# Design review: a nanobody against a bacterial CdiI immunity protein

A lone tryptophan stood out in the binding site, on a helical surface rich in acidic residues. It belonged to the target, a bacterial CdiI immunity protein domain-containing protein, and the binder was a 120-residue nanobody.

Target sequence: MTRDETVIGECLRTAVEGPFFPDGELHTLLGLFREELAAVLEAWPTFHDVETQRDAVNGTLNNLLNHPHAEWASWPRYISAAPEEVAAVYERWWSANARAD

Starting binder: DVQLVESGGGLVQAGGSLRLSCAASGFTFSKSRVYWGRQAPGKGREWVSDIRRTGGGTYYASSVKGRFTISRDNAKNTLYLQMNNLKPEDTALYYCVKRTDRFFGVEEVWGQGTQVTVSS

Folding the sequences together gives this model.
């Protein structure tokens, strides 16, 4: 896997297993369910349903960076890349994967 | 303009049934994420049921699982919620919600809502 794919994979695992998105907030923040995120994580960097994969990656990266979670101190325990690196990864990923609506 | 118009609400006895509809216009419905939310008196908005764009995957809040069924008709640009075995705690304003994820953002458009009142 590329460095960017490795970073995204850590972020997906953090979304599934970490403290950032409790069950009561998960659908509100990501519009997805934990079992969907877990399926995307398990198959990462591939997945048979490209729409769900894109929703999972975008929702995860956006909310880790933008949602005012109280878990910034926990970040290094879960994600090896600094928030600034994750933001750059997100921008590159978005540029390669953006959909026309 | 994006428009979401809910209908089918009303007053019903506990144990009864209602079918909600959401007529959508102003966007490509078949490519869009649209789900049901509600707001009970004195409470915040919450999601109720969601469905994948194709109509395949369906999802339910634990409080309604087994009683509610979501569906969508992409040819008619309409989202549905069949509500069976209604309880007083289901009393709420029910909304159709369009969700669009964006770079560093999320946009949700909520309809006007349709009132469901369940008497005991």
């Amino acid at each position: 896997m590329t460095r960017d794919e490795t970073v995204i994979g850590e972020c997906l695992r953090t979304a599934v297993e970490g403290p950032f998105f409790p069950d009561g907030e998960l659908h509100t923040l990501l519009g997805l369910f934990r079992e969907e995120l877990a399926a995307v994580l398990e198959a990462w960097p591939t997945f048979h349903d490209v729409e769900t994969q894109r929703d999972a990656v975008n929702g995860t990266l956006n909310n880790l960076l933008n949602h005012p979670h109280a878990e910034w101190a926990s970040w290094p325990r879960y994600i090896s890349a600094a928030p600034e690196e994750v933001a750059a990864v997100y921008e590159r990923w978005w540029s390669a994967n953006a959909r026309a609506d | 303009d994006v428009q979401l118009v809910e209908s089918g609400g009303g007053l019903v006895q506990a144990g009864g049934s209602l079918r909600l509809s959401c007529a959508a216009s102003g966007f490509t419905f078949s490519k869009s994420r649209v789900y049901w939310g509600r707001q009970a008196p004195g409470k915040g908005r919450e999601w109720v049921s969601d469905i994948r764009r194709t109509g395949g995957g369906t999802y339910y809040a634990s409080s309604v699982k087994g009683r509610f069924t979501i569906s969508r008709d992409n040819a008619k640009n309409t989202l549905y919620l069949q509500m069976n075995n209604l309880k007083p705690e289901d009393t709420a304003l029910y909304y159709c919600v369009k969700r669009t994820d964006r770079f560093f953002g999320v946009e949700e458009v909520w309809g006007q809502g349709t009132q469901v009142t369940v008497s005991s």

Every structure and outcome here reflects a computational prediction, not a laboratory measurement. Numbering runs sequentially along each chain, without an antibody scheme.

At the start, binder Arg33 in CDR1 and Arg53 in CDR2 formed salt bridges with target Asp55, while the phenylalanines of CDR3 lay against target Tyr90. Each trial changed the best binder so far, called the parent sequence.

## Trial 1

According to the structural model, p.Gly57Tyr, p.Phe103Leu and p.Phe104Trp together increased binding. In CDR3, Leu103 kept the packing against target Tyr90, Glu91 and Trp94. Trp104 still touched target Leu65 and Tyr90, but also reached Ala87 and hydrogen-bonded to Glu91 and, through its backbone, Asn66. Position 57 in CDR2 made no steady contact before or after.

The larger indole, with its hydrogen-bond donor, offered a plausible explanation, although it was not tested alone. All three changes were carried forward.

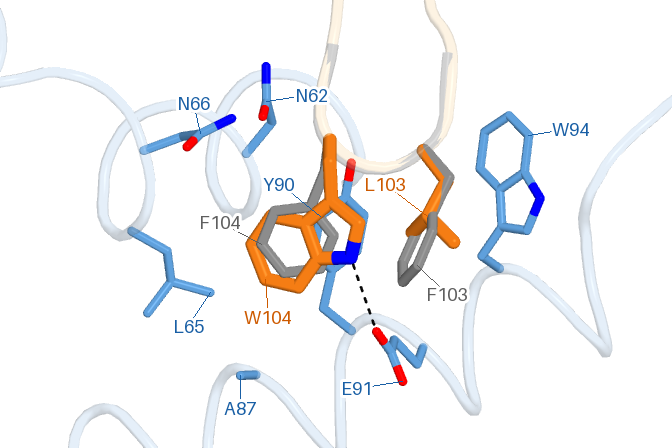
Changes p.Phe104Trp and p.Phe103Leu, with old side chains gray and new ones orange, beside target Tyr90, Glu91 and Trp94 in blue. In every panel, a dashed line is a polar contact in that particular model; the discussion ignores those that don't recur across predictions.

## Trial 2

With p.Arg53Pro and p.Asp101Leu in place, the binder was predicted to bind worse. Pro53 gave up arginine's salt bridges to target Glu51 and Asp55. In CDR3, Leu101 removed a negative charge near target Asp55 and rested against Asn58 and Asn62. The pose shifted, moving the hydrogen bonds of binder Arg33 from the backbone of target Leu30 and Gly31 to that of His27 and Thr28. In this parent sequence, the rearrangement may have outweighed any relief of repulsion.

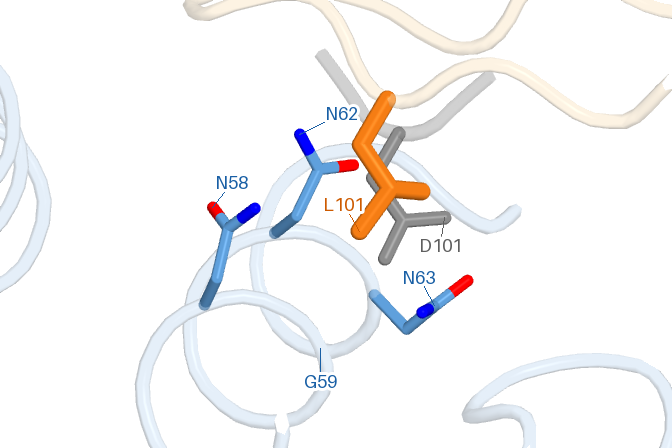
Change p.Asp101Leu near target Asn58 and Asn62, with the old binder laid onto the new pose.

## Trial 3

As for p.Arg99Asp and p.Trp104Met, the binder ended up with far worse predicted binding and could not be placed reliably. Arg99 in CDR3 had hydrogen-bonded to the backbone of target Leu29 and Leu30. An aspartate side chain cannot donate such bonds, and methionine lacks tryptophan's broad ring, so either change could have been responsible.

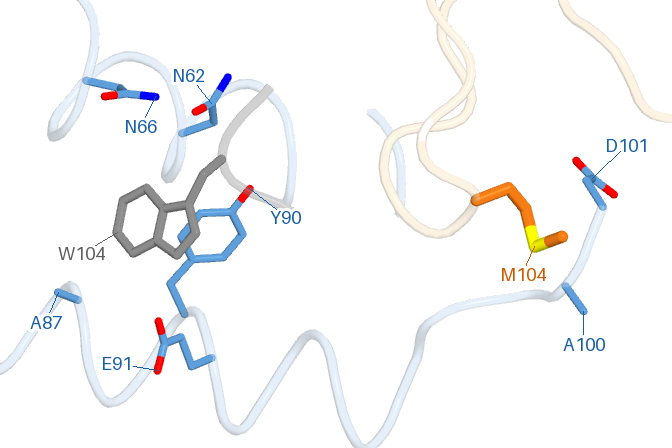
Change p.Trp104Met, laid onto the earlier pose, near target Asn66, Tyr90 and Glu91.

## Trial 4

Binding was modelled for p.Arg33Lys, p.Tyr59Leu and p.Trp104Met, and the result was a large loss, with no dependable pose. Binder Arg33 had linked target Asp55 with the Leu30 and Gly31 backbone, a span that lysine's single amino group may not cover. Aromatic rings also disappeared from position 104 and from CDR2 position 59, which had covered target Phe33 and Glu36.

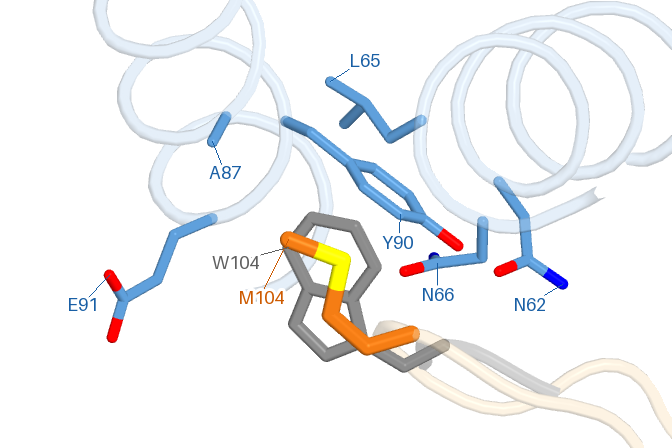
Change p.Trp104Met among target Leu65, Ala87 and Tyr90.

## Trial 5

The interaction made by the p.Asp101Glu, p.Leu103Asn and p.Trp104Met variant lost much of its predicted strength, and its geometry was uncertain. Glu101 retained the charge that had sat near target Asp55, while the other changes probably weakened the nonpolar cover over target Tyr90. Methionine at 104 had always come with other changes, so its own cost remained unknown.

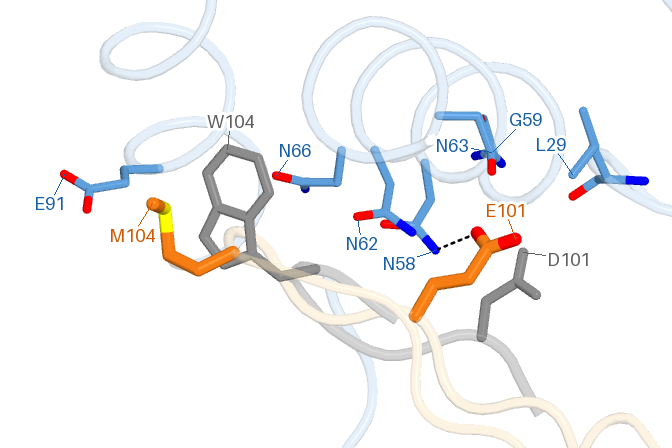
Changes p.Trp104Met and p.Asp101Glu with target Asn58, Asn62, Asn66 and Glu91.

## Trial 6

Once p.Asp101Lys and p.Leu103Lys were in the sequence, expected affinity was far lower, and no trustworthy pose emerged. Lysine at 101 could in principle complement target Asp55. However, binder Leu103 had lain against target Tyr90 and Trp94, where burying a charge was probably costly.

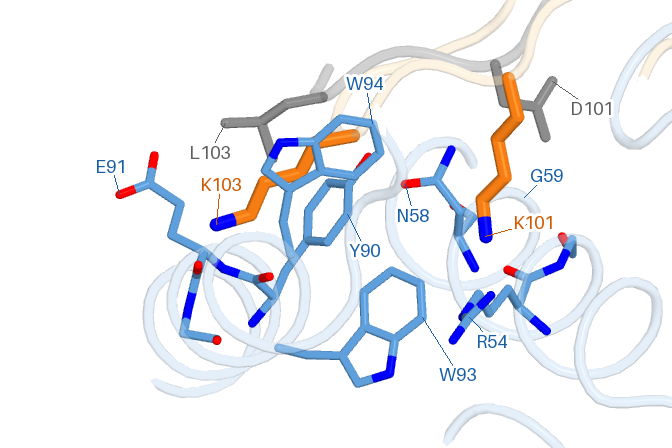
Changes p.Asp101Lys and p.Leu103Lys, laid onto the earlier pose, near target Asp55, Tyr90 and Trp94.

## Trial 7

According to the model, p.Arg53Lys and p.Arg99Tyr sharply decreased binding, leaving the binder's placement unresolved. Binder Arg53 had paired with target Glu51 and Asp55, and binder Arg99 had held the backbone around target Leu30. Lysine kept the charge and tyrosine some bulk, but perhaps neither could reproduce arginine's hydrogen bonding.

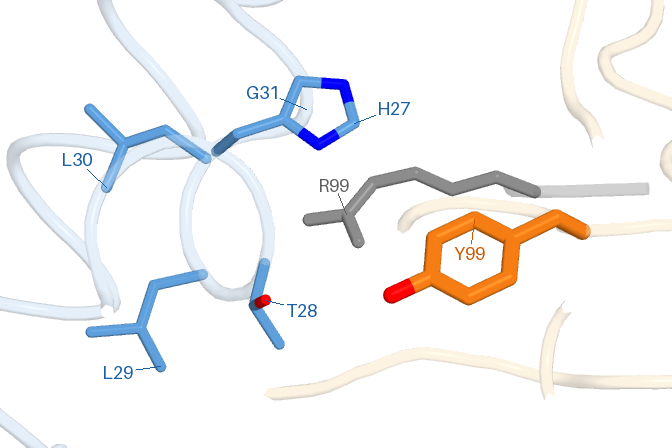
Change p.Arg99Tyr beside target Leu29, Leu30 and Gly31.

## Trial 8

With p.Gly55Thr and p.Tyr59Trp in CDR2, the binder was predicted to bind better. Trp59 preserved the packing on target Phe33 and Glu36 and added a hydrogen bond to Glu35. Thr55 grazed target Asp49, where glycine had made no lasting contact. Nearby, binder Thr54 gained packing and a hydrogen bond with Asp49, and binder Arg52 bonded to the backbone of target Gly31.

The larger ring, a better-seated loop or both may have helped. Both changes joined the parent sequence.

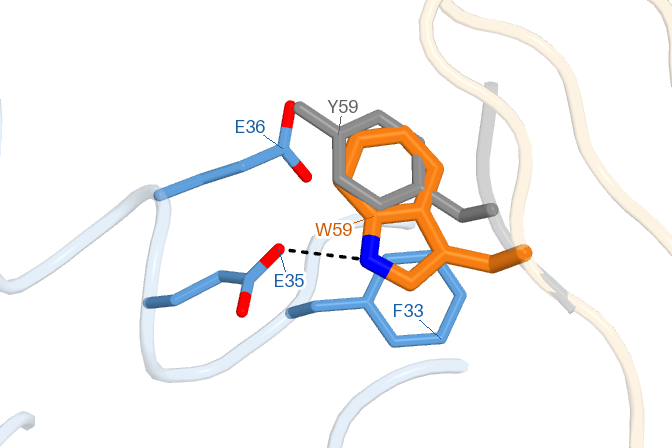
Change p.Tyr59Trp against target Phe33, Glu35 and Glu36.

## Trial 9

As for p.Trp59Phe and p.Trp104Ser, modelled binding ended up far worse, without a credible pose. Phenylalanine could not supply the side-chain hydrogen bond to target Glu35, and serine was presumably too small to fill the space among target Leu65, Ala87 and Tyr90.

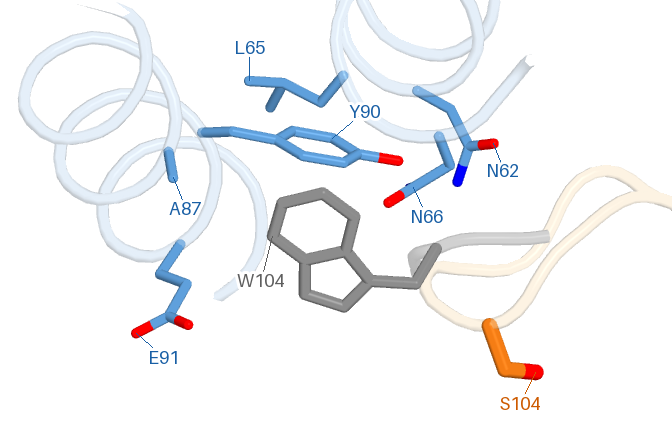
Change p.Trp104Ser among target Leu65, Ala87 and Tyr90.

## Trial 10

Binding was computed for p.Tyr35Thr and p.Asp101Asn, and the result was a loss relative to the parent sequence. Asn101 replaced the like-charge pairing with a hydrogen bond to target Asp55 and touched Trp94. In CDR1, however, Thr35 lost tyrosine's contact with target His27, and binder Arg33 released the backbone of target Leu30 and Gly31. Those losses may have outweighed the local gain.

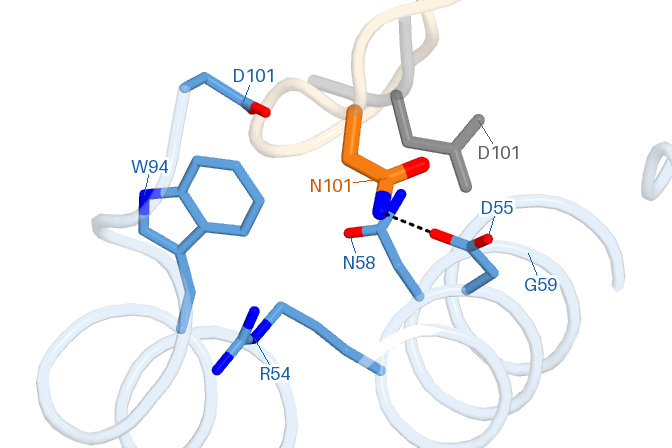
Change p.Asp101Asn near target Asp55, Asn58 and Trp94.

## Trial 11

The interaction made by the p.Arg53Pro and p.Trp59Tyr variant was predicted to be far weaker. Tyr59 stayed on target Phe33 but hydrogen-bonded to Glu36 instead of Glu35. Proline abandoned the salt bridges to target Glu51 and Asp55 while binder Asp101 remained, plausibly worsening the charge balance at this acidic patch.

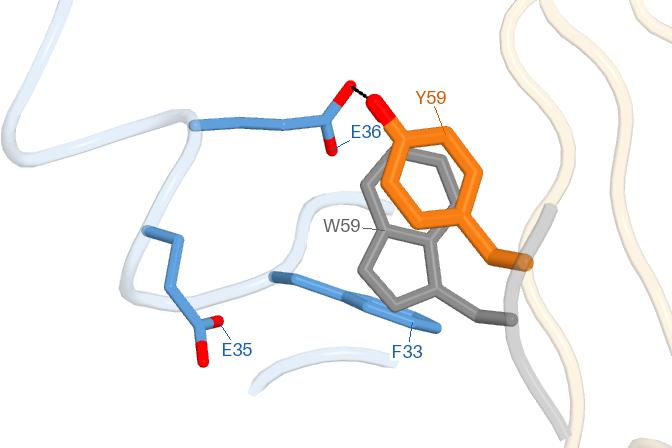
Change p.Trp59Tyr against target Phe33, Glu35 and Glu36.

## Trial 12

Once p.Arg53Lys and p.Arg102Asn were in the sequence, predicted affinity was much lower. Lys53 bridged to target Glu51 but no longer to Asp55, while Asn102 in CDR3 kept its backbone bond to target Asn58. Binder Arg33 and Arg52 both lost their hold on the backbone of target Gly31. The modest differences at the changed residues did not by themselves explain so large a drop.

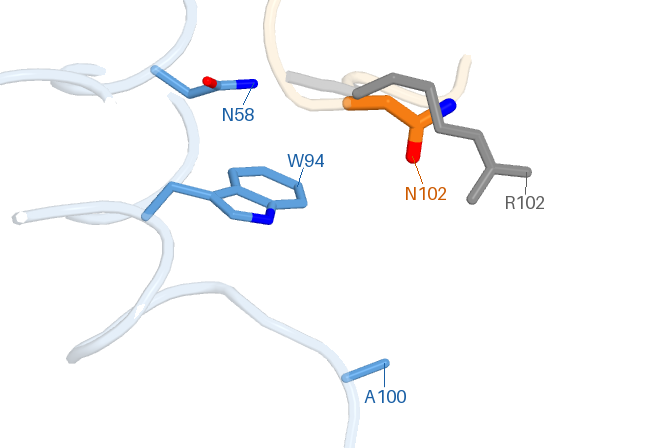
Change p.Arg102Asn with target Asn58, Trp94 and Ala100.

## Trial 13

According to the structural model, p.Arg52Tyr, p.Thr54Ser and p.Gly105Leu greatly decreased binding. Tyr52 found new packing but traded a salt bridge with target Glu36 for a hydrogen bond and let go of Gly31. Ser54 kept the bond to target Asp49 without threonine's packing. In CDR3, Leu105 only brushed target Asn62, to which glycine's backbone had bonded, suggesting that bulk fitted poorly there.

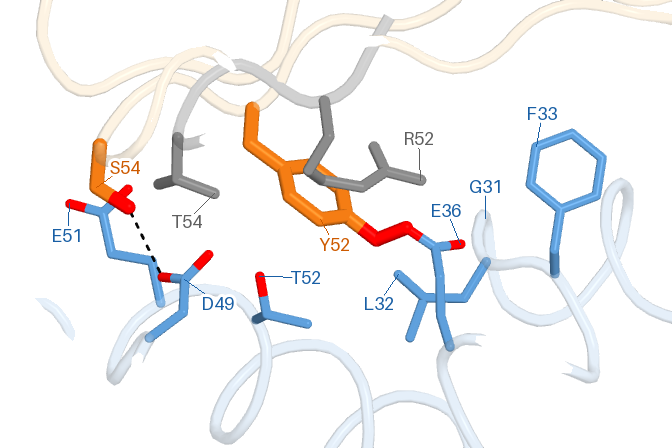
Changes p.Arg52Tyr and p.Thr54Ser near target Leu32, Glu36, Asp49 and Thr52.

## Trial 14

With p.Arg53Pro and p.Asp101Leu in place, the binder was predicted to bind better. Pro53 again made no steady contact, but Leu101 now nestled against target Arg54, Asp55, Asn58 and Trp94, without aspartate's repulsion. Binder Lys98 gained a salt bridge to the target's own Asp101, although binder Arg33 and Tyr35 lost contacts. Both changes were carried forward.

The same pair had lowered predicted binding in trial 2, before the parent sequence contained Thr55 and Trp59. Those residues may have steadied CDR2 enough for leucine's packing to repay the loss of Arg53.

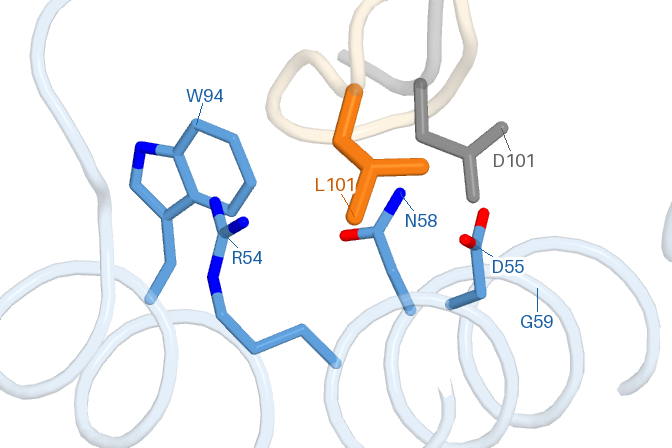
Change p.Asp101Leu among target Arg54, Asp55, Asn58 and Trp94.

## Trial 15

As for p.Arg99Asn and p.Trp104Lys, the binder ended up with far worse computed binding and no reliable placement. Short, neutral asparagine could not replace the salt bridge that binder Arg99 now made with target Asp55. Lysine probably suited the largely nonpolar surroundings of binder Trp104 poorly.

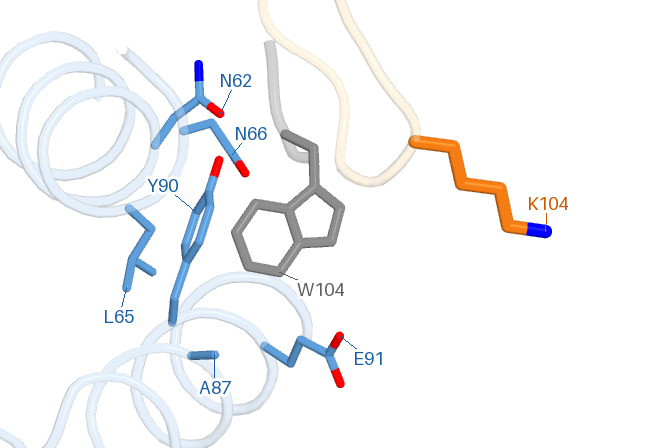
Change p.Trp104Lys, laid onto the earlier pose, near target Leu65, Ala87 and Tyr90.

## Trial 16

Binding was modelled for p.Arg33Asn and p.Trp104Asn, and the result was a large loss. Asn33 hydrogen-bonded to target Asp55, but binder positions 33 and 99 no longer formed salt bridges with it. Asn104 bonded to target Asn66 and kept the backbone bond to Tyr90, yet lost tryptophan's packing. Hydrogen bonds apparently could not replace charge pairing and buried surface together.

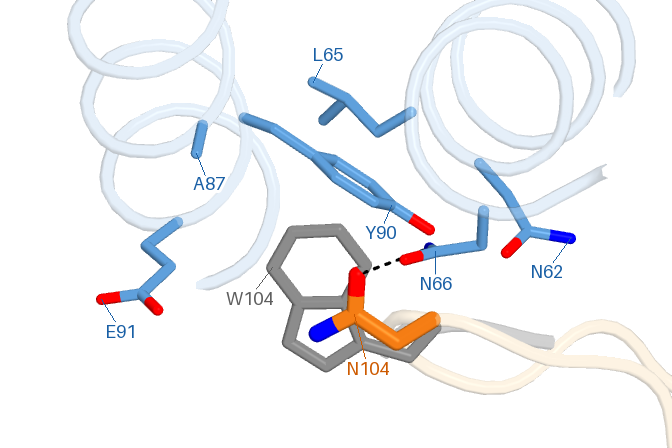
Change p.Trp104Asn beside target Asn66 and Tyr90.

## What the target wanted

The best design came from trial 14 and was predicted to bind far better than the start, with a confidently modelled interface. It carried p.Arg53Pro, p.Gly55Thr, p.Gly57Tyr, p.Tyr59Trp, p.Asp101Leu, p.Phe103Leu and p.Phe104Trp.

Final binder: DVQLVESGGGLVQAGGSLRLSCAASGFTFSKSRVYWGRQAPGKGREWVSDIRPTTGYTWYASSVKGRFTISRDNAKNTLYLQMNNLKPEDTALYYCVKRTLRLWGVEEVWGQGTQVTVSS

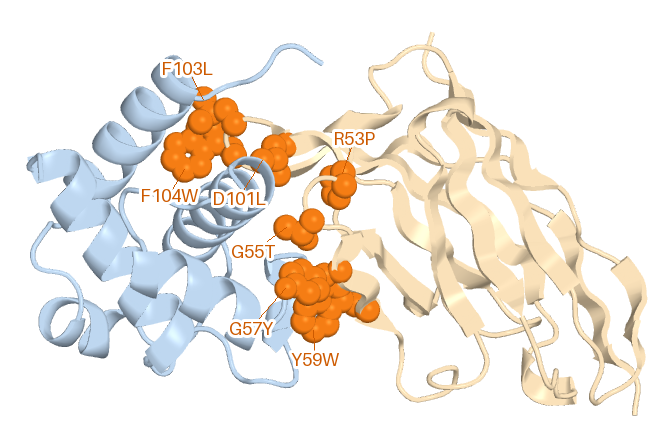
The final complex, with the target pale blue, the binder pale orange and side chains differing from the start as orange spheres.

The predictions favored hydrophobic side chains in CDR3: tryptophan at 104 among target Leu65, Ala87 and Tyr90, and leucines at 101 and 103 against target Trp94. They also favored arginines at binder positions 33 and 99, joining target Asp55 to the Leu30 and Gly31 backbone. In CDR2, the preferred binder set Trp59 on target Phe33, Arg52 against target Glu36, and Thr54 and Thr55 beside target Asp49.

The predictions disfavored variants with nonaromatic residues at 104, polar ones at 103, leucine at 105, or replacements for Arg33, Arg52 or Arg99. No change was tested alone, so these preferences remained inferences from combinations. Pro53 with Leu101 was favored only once Thr55 and Trp59 were present, so a rejected pair could merit another trial after the parent sequence had changed.